User: I'd like to understand which surface of this target a minibinder covers, and which side chains suit it. The target is a stress responsive protein from Bacteroidota, possibly one domain of it.
Target sequence: MIRHIVMFKLKQEYSAEEKAKYAAEIKEKLVMLPAKIPVIKKYEVGLDVLQTDRSYDIVLIAEFEDIKALDKYTVHPDHQEAVVLIRKHRNEIAVLDYKF
Starting binder, 80 residues: QRRRRRRNFSFDDDDDDEEILDTLYDIYDMFKEYIEEEGFGEEARELLEEFKYALDNGEDAIEEAMMYFRKLARMLGLYI

A model of the two together, with the target as the first chain:
């Protein structure tokens, strides 16, 4: 099994209202992916609640059977459309993939 | 655009490699448009050409194309 964890911060120039709007839009687009991408075994999207200077804004936690399944997810057109939306609004991103 | 078609992915074990390859052609089209819209420079266009060449030349197409996909996606900030 592979656990895929992604965190990103939205652009610093965004107001709190803009961050909330764009975070909700991104979450909505991401949570639609499990229905379109069968290799996703588990999929969770969370929005940060503390909003400190050290906080990221959005987390994605997903599970895949193996690296081949993760690759199928990564190149999926619906996933890449979500990635383009994220890229438009994010300033920073961190990614971790590990076996369990 | 040799095997271009619109798809919802439905995974069939017998066709996994063909599905991945078709997906990568779709991604090529998306990245080409993204490079143009966002105004990326010559380095991105060169990687895009290498990606297309890997897709078109068949032998180890998926493995080589995935390598260029990762490089190009990283350059564009689209590797998640």
């Amino acid at each position: 099994m592979i656990r895929h964890i992604v965190m990103f911060k939205l652009k610093q120039e965004y107001s709190a209202e803009e961050k909330a709007k764009y975070a909700a839009e991104i979450k909505e687009k991401l949570v639609m992916l499990p229905a379109k991408i069968p290799v996703i075994k588990k999929y969770e999207v969370g929005l940060d609640v503390l909003q400190t200077d050290r906080s990221y804004d959005i987390v994605l936690i997903a599970e895949f059977e193996d690296i081949k399944a993760l690759d199928k997810y990564t190149v999926h057109p619906d996933h890449q459309e979500a990635v383009v939306l994220i890229r438009k609004h994010r300033n920073e991103i961190a990614v971790l993939d590990y076996k369990f | 655009q040799r095997r271009r078609r619109r798809r919802n992915f439905s995974f069939d074990d017998d066709d996994d490699d063909e599905e991945i390859l078709d997906t990568l052609y779709d991604i090529y089209d998306m990245f080409k448009e993204y490079i143009e819209e966002e105004g990326f420079g010559e380095e991105a266009r060169e990687l895009l050409e290498e990606f297309k060449y890997a897709l078109d030349n068949g032998e180890d197409a998926i493995e080589e194309a995935m390598m260029y996909f990762r490089k190009l996606a990283r350059m564009l900030g689209l590797y998640i």

Advisor: The binder covers a mostly helical face of the target. At one end are the target's Lys68 and Lys72, with Asp71 between them. A greasy stretch follows through Val75 and Pro77, bordered by Gln80 and Glu81, then Val83, Val84 and Ile86 beside Arg87. His4, Val6 and Ile93 add a strand edge.

The binder meets this with helix 2, helix 4 and its C-terminal loop. Asp16 and Asp17 pair with the lysines, Leu24 and Ile27 lie on Val75, and Leu78 and Ile80 fill the valine-rich end. None of these binders has been made or tested: structures and outcomes alike are computed, and any effect on binding is a prediction.

User: Start with I20F, R70I and L78M together. How does that round go?

Advisor: It ranks worse than the baseline, which stays as it is. In the baseline, helix 2's Ile20 packs on target Lys72, helix 4's Arg70 forms a salt bridge with target Asp71, and the loop's Leu78 packs on Val83, Val84 and Arg87. The variant's pose is too uncertain to show what replaces these. Losing the charge pair with Asp71 may contribute, since isoleucine cannot form one.

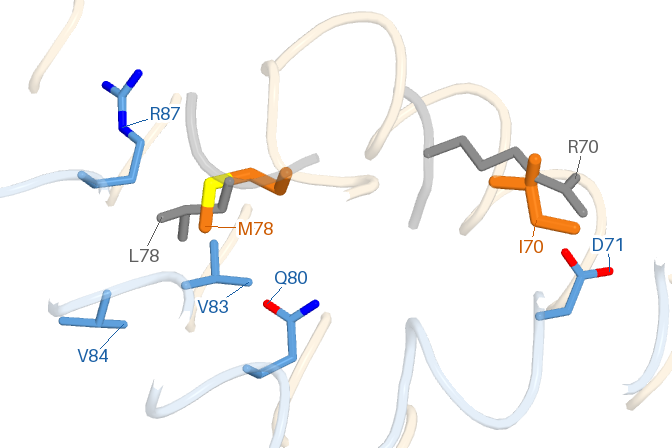
Close-up of L78M and R70I, with the old side chains gray, the new ones orange, and target residues including Asp71, Val83, Val84 and Arg87 blue. Only one of the repeated predictions is pictured each time, with dashes for its possible hydrogen bonds; only those that persist from model to model count as bonds in the text.

User: What if R70I and L78M come with F31I instead?

Advisor: Again the modelled interaction gets weaker, and the baseline holds. Phe31, on helix 2, packs on target Gln80; isoleucine is smaller and lacks the flat ring. The other two changes put the same Asp71 and Val83/Val84/Arg87 contacts at stake. No reliable new contacts can be read, so the loss can't be assigned to one substitution, though a smaller side chain at 31 may cover less of the target.

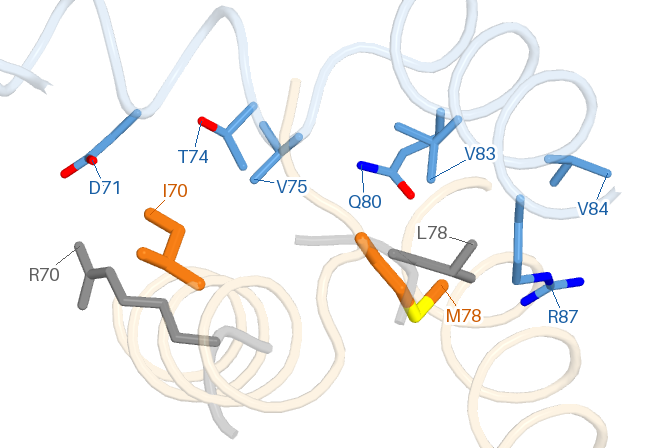
Close-up of L78M and R70I near target Asp71, Val75, Val84 and Arg87.

User: Next, D16N with L78K?

Advisor: Predicted affinity decreases sharply, so neither change is kept. Asp16 forms salt bridges with target Lys68 and Lys72, while Leu78 packs among Val83, Val84 and Arg87. Asparagine has no charge to offer the lysines, and Lys78 brings a positive charge towards Arg87. Both mismatches probably hurt, but the new pose is too poorly defined to weigh them.

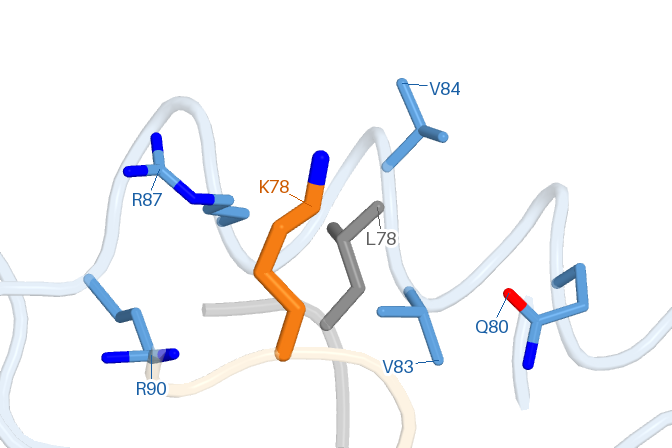
Close-up of L78K near target Val83, Val84, Arg87 and Arg90.

User: And F11D with L76D?

Advisor: This pair ranks worse, leaving the baseline unchanged. Phe11, on helix 2, has no steady contact with the target, and Leu76, at the end of helix 4, only grazes Arg87. Little direct contact was therefore at risk. Swapping two greasy side chains for charged ones may disturb the binder itself, but the contacts do not show this.

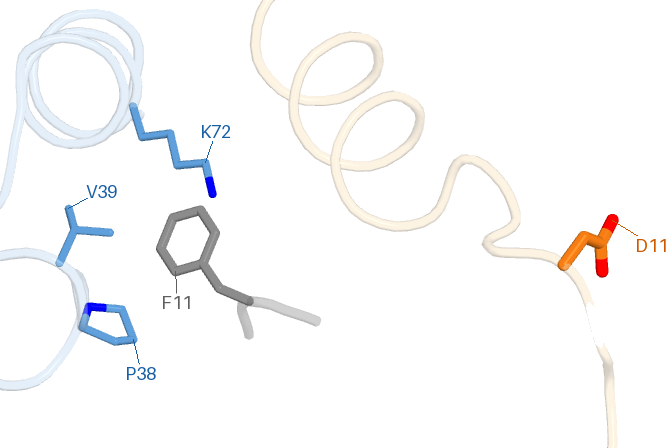
Close-up of F11D, with the variant laid onto the earlier design's pose, near target Pro38, Val39 and Lys72.

User: What about D16E and R70D?

Advisor: The modelled interaction gets weaker, and the baseline carries on. Glutamate at 16 keeps the negative charge that faces target Lys68 and Lys72, but on a longer side chain. At 70, the reversal is starker: an arginine paired with target Asp71 becomes another acid. Repulsion there is a likely cost, although the uncertain pose leaves the shares of the two changes open.

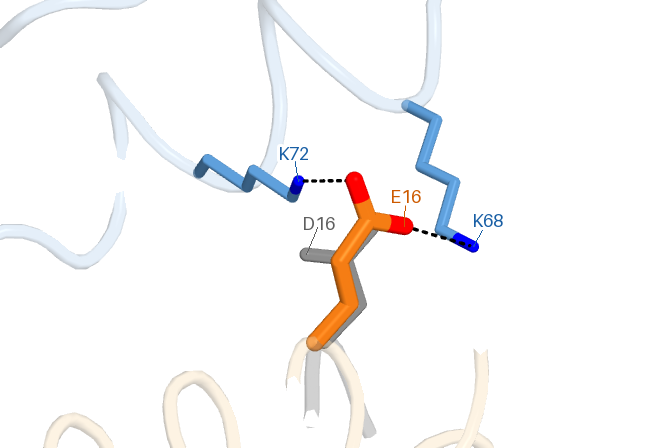
Close-up of D16E near target Lys68 and Lys72.

User: Now I20M with I27V, both on helix 2?

Advisor: The pair ranks far better, and both substitutions join the baseline. Met20 now packs on target Asp71, Lys72 and Val75, where Ile20 reached only Lys72. Val27 keeps Gln80 but gives up Val75. Asp16 no longer packs on Lys72, and Asp17 loses its salt bridge with Lys68. Methionine's longer, flexible side chain probably explains the wider contact at 20, but the gain belongs to the pair.

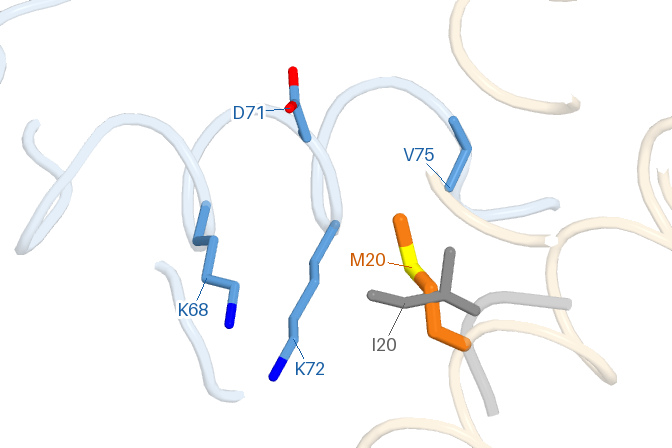
Close-up of I20M near target Lys68, Asp71, Lys72 and Val75.

User: With Met20 and Val27 in place, how do R3K and E59D do?

Advisor: They leave the ranking about level, so the baseline is not replaced. Arg3 is on helix 1 and Glu59 in a loop, and neither has a steady target contact before or after. Each swap also preserves charge, which fits the lack of any clear effect.

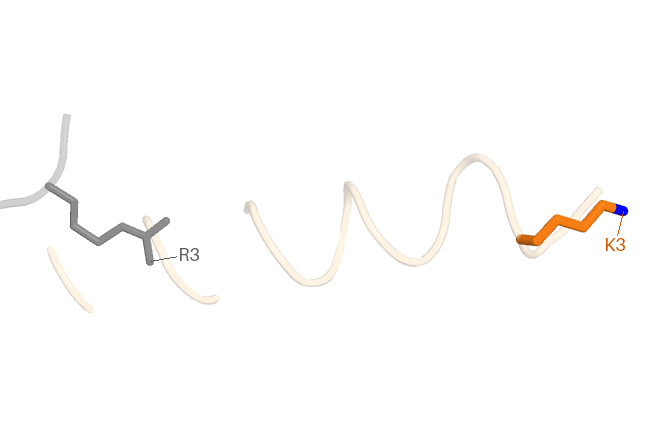
Close-up of R3K, with the old binder laid onto the new pose and no target residue close enough to be drawn.

User: Try F31Q, F69E and Y79R.

Advisor: Predicted affinity decreases by a large margin, and all three are dropped. Phe31 had packed on target Gln80; Gln31 finds no steady contact. Phe69 had covered Thr74, Val75 and Gln80, but Glu69 just brushes Thr74. In the loop, Tyr79 gives up its packing on Thr74, and Arg79 makes only glancing contacts, Val6 and Ile93 among them. Met30 also loses Pro77 and Glu81. Replacing aromatic rings with polar or charged groups probably strips away greasy contact.

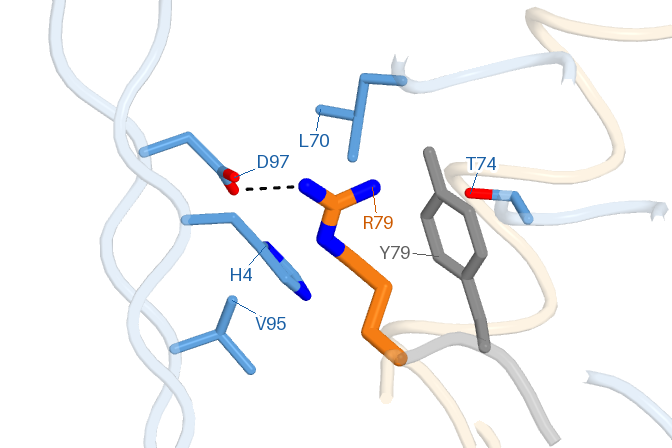
Close-up of Y79R near target His4, Leu70, Thr74, Val95 and Asp97.

User: How about L24Q and F31H?

Advisor: This round ranks far worse, with no change to the baseline. Leu24 packs on target Val75 and Phe31 on target Gln80, both from helix 2. Glutamine is polar where Val75 offers only a greasy surface, and histidine is a smaller, more polar ring than phenylalanine. Those mismatches may matter, but the model settles on no clear pose to confirm them.

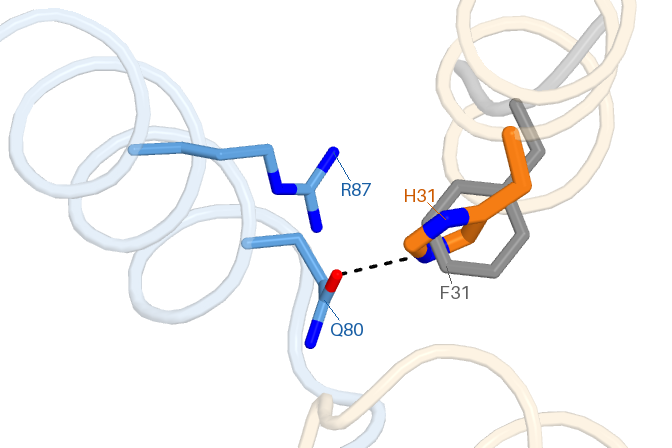
Close-up of F31H near target Gln80 and Arg87.

User: Then F9Y, T23D and L24M, again on helix 2?

Advisor: The trio ranks better, and it is carried forward whole. Tyr9, like Phe9, has no steady target contact. Asp23 packs on target Pro77, where Thr23 had packed on Val75. Met24 stays on Val75, so that greasy contact survives. Asp17 also regains its salt bridge with Lys68, which may help, but nothing here separates the three substitutions.

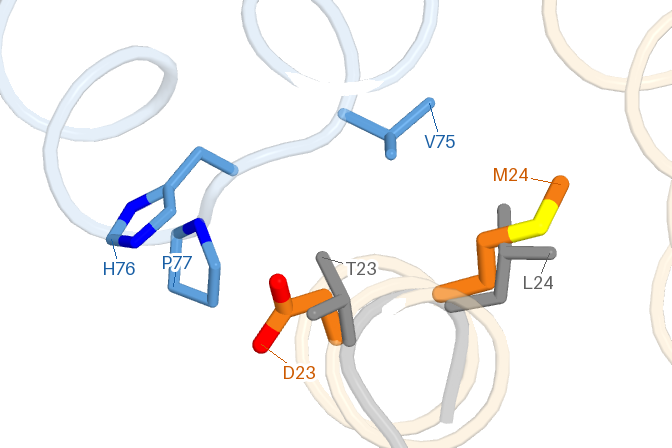
Close-up of T23D and L24M near target Val75, His76 and Pro77.

User: From that baseline, D12S and K71R?

Advisor: There is no real change in predicted affinity, and the baseline stays. Position 12, on helix 2, and position 71, on helix 4, lack steady target contacts with either side chain. Being away from the interface probably explains why even the lost charge at 12 has so little effect.

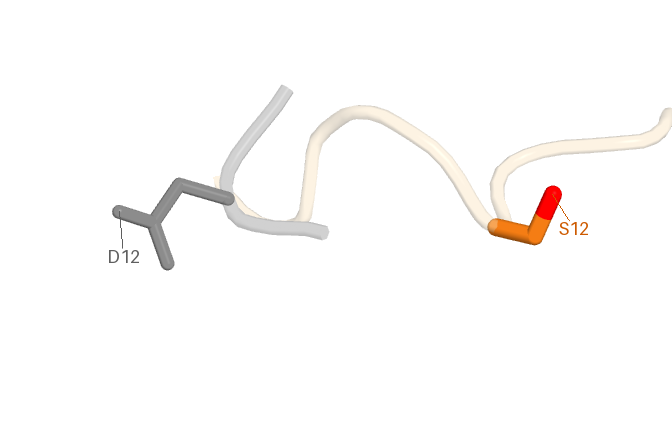
Close-up of D12S, with the old binder laid onto the new pose and no target residue close enough to be drawn.

User: R6K with F51I?

Advisor: The variant ranks worse, so the baseline keeps Arg6 and Phe51. Neither helix 1's position 6 nor helix 3's position 51 steadily touches the target in either version, and Asp23 even gains packing on target Val75. The contacts do not explain the drop. A smaller side chain at 51 might loosen the binder's own packing, but that is a guess.

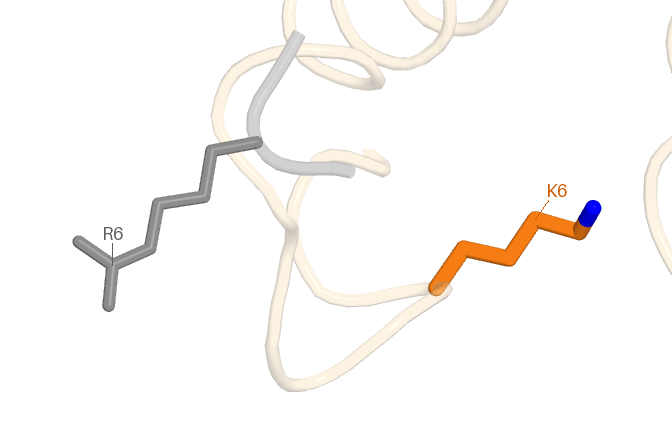
Close-up of R6K, with the old binder laid onto the new pose and no target residue close enough to be drawn.

User: What do Q1N, M30I and F40W do together?

Advisor: They come out about even with the baseline, which is retained. Only position 30, on helix 2, meets the target steadily: Ile30 keeps Pro77 and Glu81 but loses Gln80. Leu76 gains a backbone hydrogen bond to Arg87. Isoleucine is still greasy, which may be why the swap is tolerated.

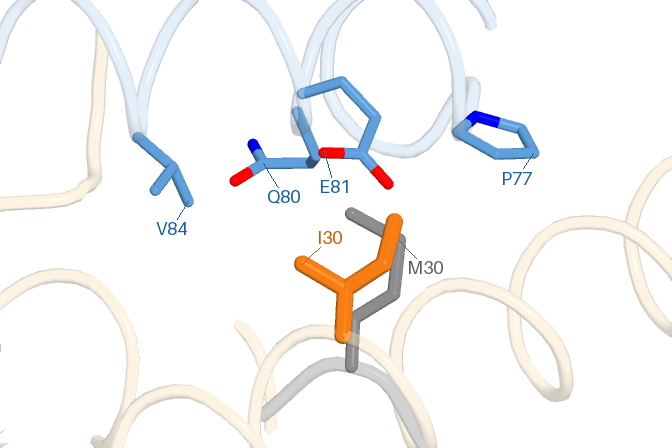
Close-up of M30I near target Pro77, Gln80, Glu81 and Val84.

User: And Y53D with L55I, on helix 3?

Advisor: The ranking barely moves, and neither is adopted. Both positions lack steady target contact before and after, so the interface offers little reason for a shift, even with a new negative charge at 53.

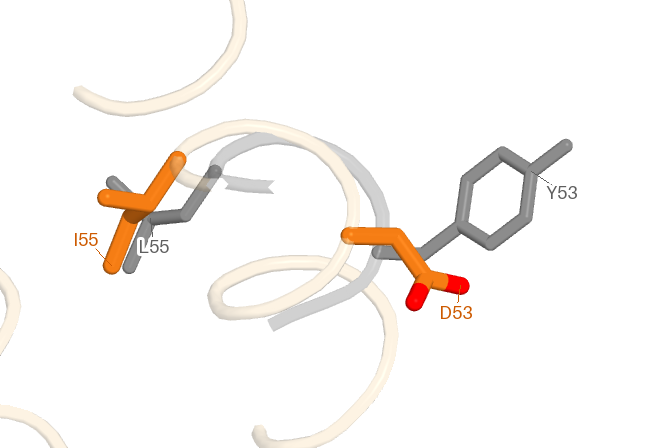
Close-up of Y53D and L55I, with no target residue close enough to be drawn.

User: F31Q, F69W and I80S?

Advisor: The modelled interaction gets much weaker, and the baseline stands. Gln31 merely skims target Gln80. Trp69 retains Val75 and Gln80 but loses Thr74. Ile80 had packed on Val6, Val83, Ile86 and Ile93; Ser80 instead packs on Phe8 and hydrogen-bonds to His4 and His79. Tyr79 shifts from Thr74 to Ile93 and Val95, while Met30 loses Pro77 and Leu78 loses Val84. Serine is probably too small and polar to replace isoleucine's greasy contact.

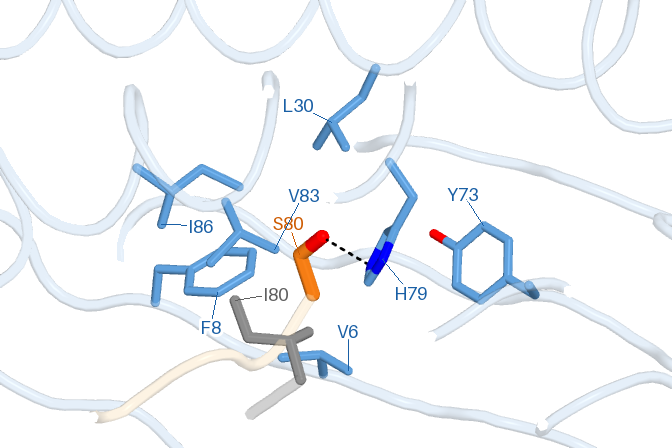
Close-up of I80S near target Val6, Phe8, His79, Val83 and Ile86.

User: Y34I, F40W and A61G?

Advisor: This set ranks about the same as the baseline, which remains. Tyr34, on helix 2, packs on target Val84; Ile34 touches Val84 and Arg87 only lightly. Trp40 grazes Arg87, and position 61 stays out of contact. Glu38 gains a salt bridge with Arg87, while Leu76 and Leu78 gain backbone hydrogen bonds to Arg87 and Gln80. These gains may offset the weaker packing at 34.

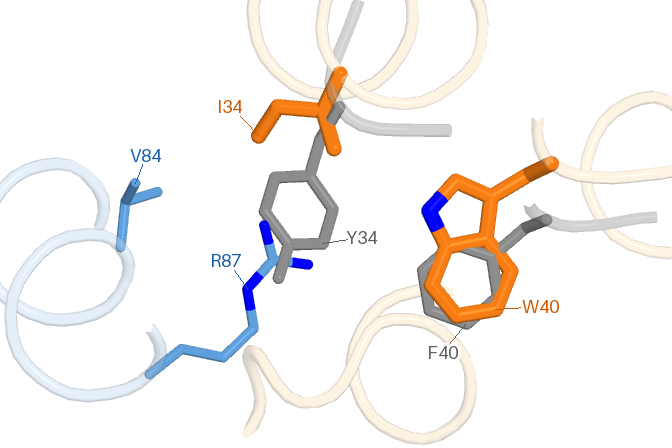
Close-up of Y34I and F40W near target Val84 and Arg87.

User: And Y34I with I80Q?

Advisor: Predicted affinity holds roughly steady, and the baseline is kept. Ile34 again has only light contact with Val84 and Arg87. Gln80 still packs on target Val83 and Ile93 and adds a hydrogen bond to Arg90, but loses Val6 and Ile86. The same Glu38, Leu76 and Leu78 gains appear as in the previous round. Glutamine's length may let it keep part of the old packing.

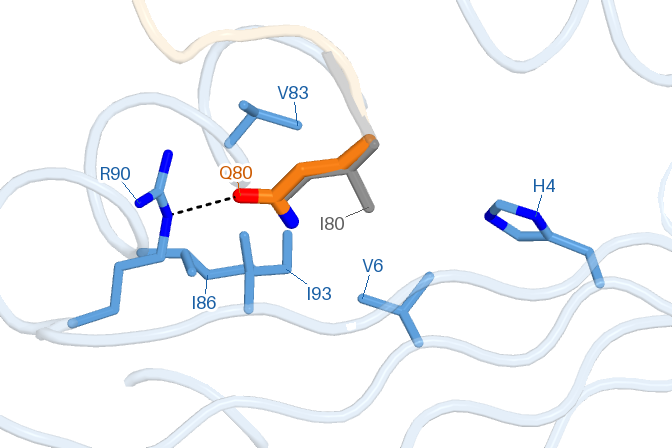
Close-up of I80Q near target Val6, Val83, Ile86, Arg90 and Ile93.

User: Which design finishes best?

Advisor: The baseline formed by F9Y, T23D and L24M on top of I20M and I27V. It ranks far better than the starting design, and its predicted interface is confident.
Best design: QRRRRRRNYSFDDDDDDEEMLDDMYDVYDMFKEYIEEEGFGEEARELLEEFKYALDNGEDAIEEAMMYFRKLARMLGLYI

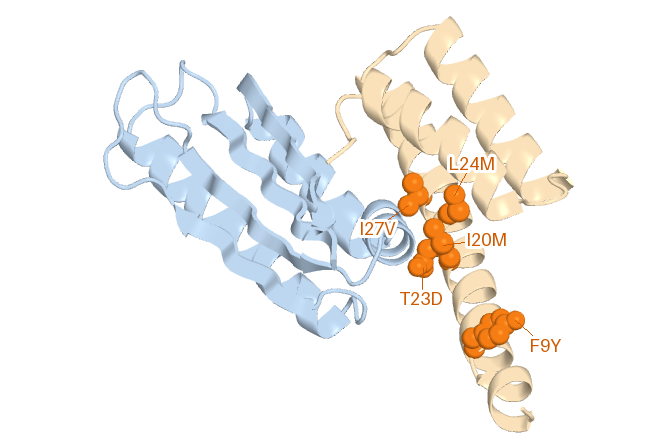
The whole final complex, with the target pale blue, the binder pale orange, and side chains that differ from the start shown as orange spheres.

User: So what does this target want from a binder?

Advisor: The predictions favor matching each part of the surface in kind.

At the lysine end, they favor aspartate at binder positions 16 and 17, facing target Lys68 and Lys72, and arginine at 70, facing Asp71. Every set that altered 16 or 70 ranks worse, though always with other changes alongside.

Along Val75 and Pro77, they favor flexible, greasy side chains: methionine at 20 and 24, with valine accepted at 27. Aspartate at 23 fits beside Pro77 as part of a successful trio. Phenylalanine at 20 and glutamine at 24 appear only in sets that lose.

Aromatic rings look valuable at 31 and 69, near Gln80 and Val75. Isoleucine, glutamine and histidine at 31 all fall in losing sets, as do glutamate and tryptophan at 69. Tyrosine at 79 is also worth keeping; arginine there belongs to a set that ranks far worse.

Around Val83 and Val84, leucine at 78 is favored over methionine or lysine, again with companion changes clouding the verdict. Position 80 suits isoleucine, but glutamine is tolerated; serine is riskier. Isoleucine is acceptable at 30 and 34.

Away from the interface, many swaps matter little, but not all: R6K with F51I ranks worse without a contact to blame. What to avoid, then, is removing charge partners at the lysine end, placing polar or charged groups on the greasy stretch, and assuming that distant positions are always free to change.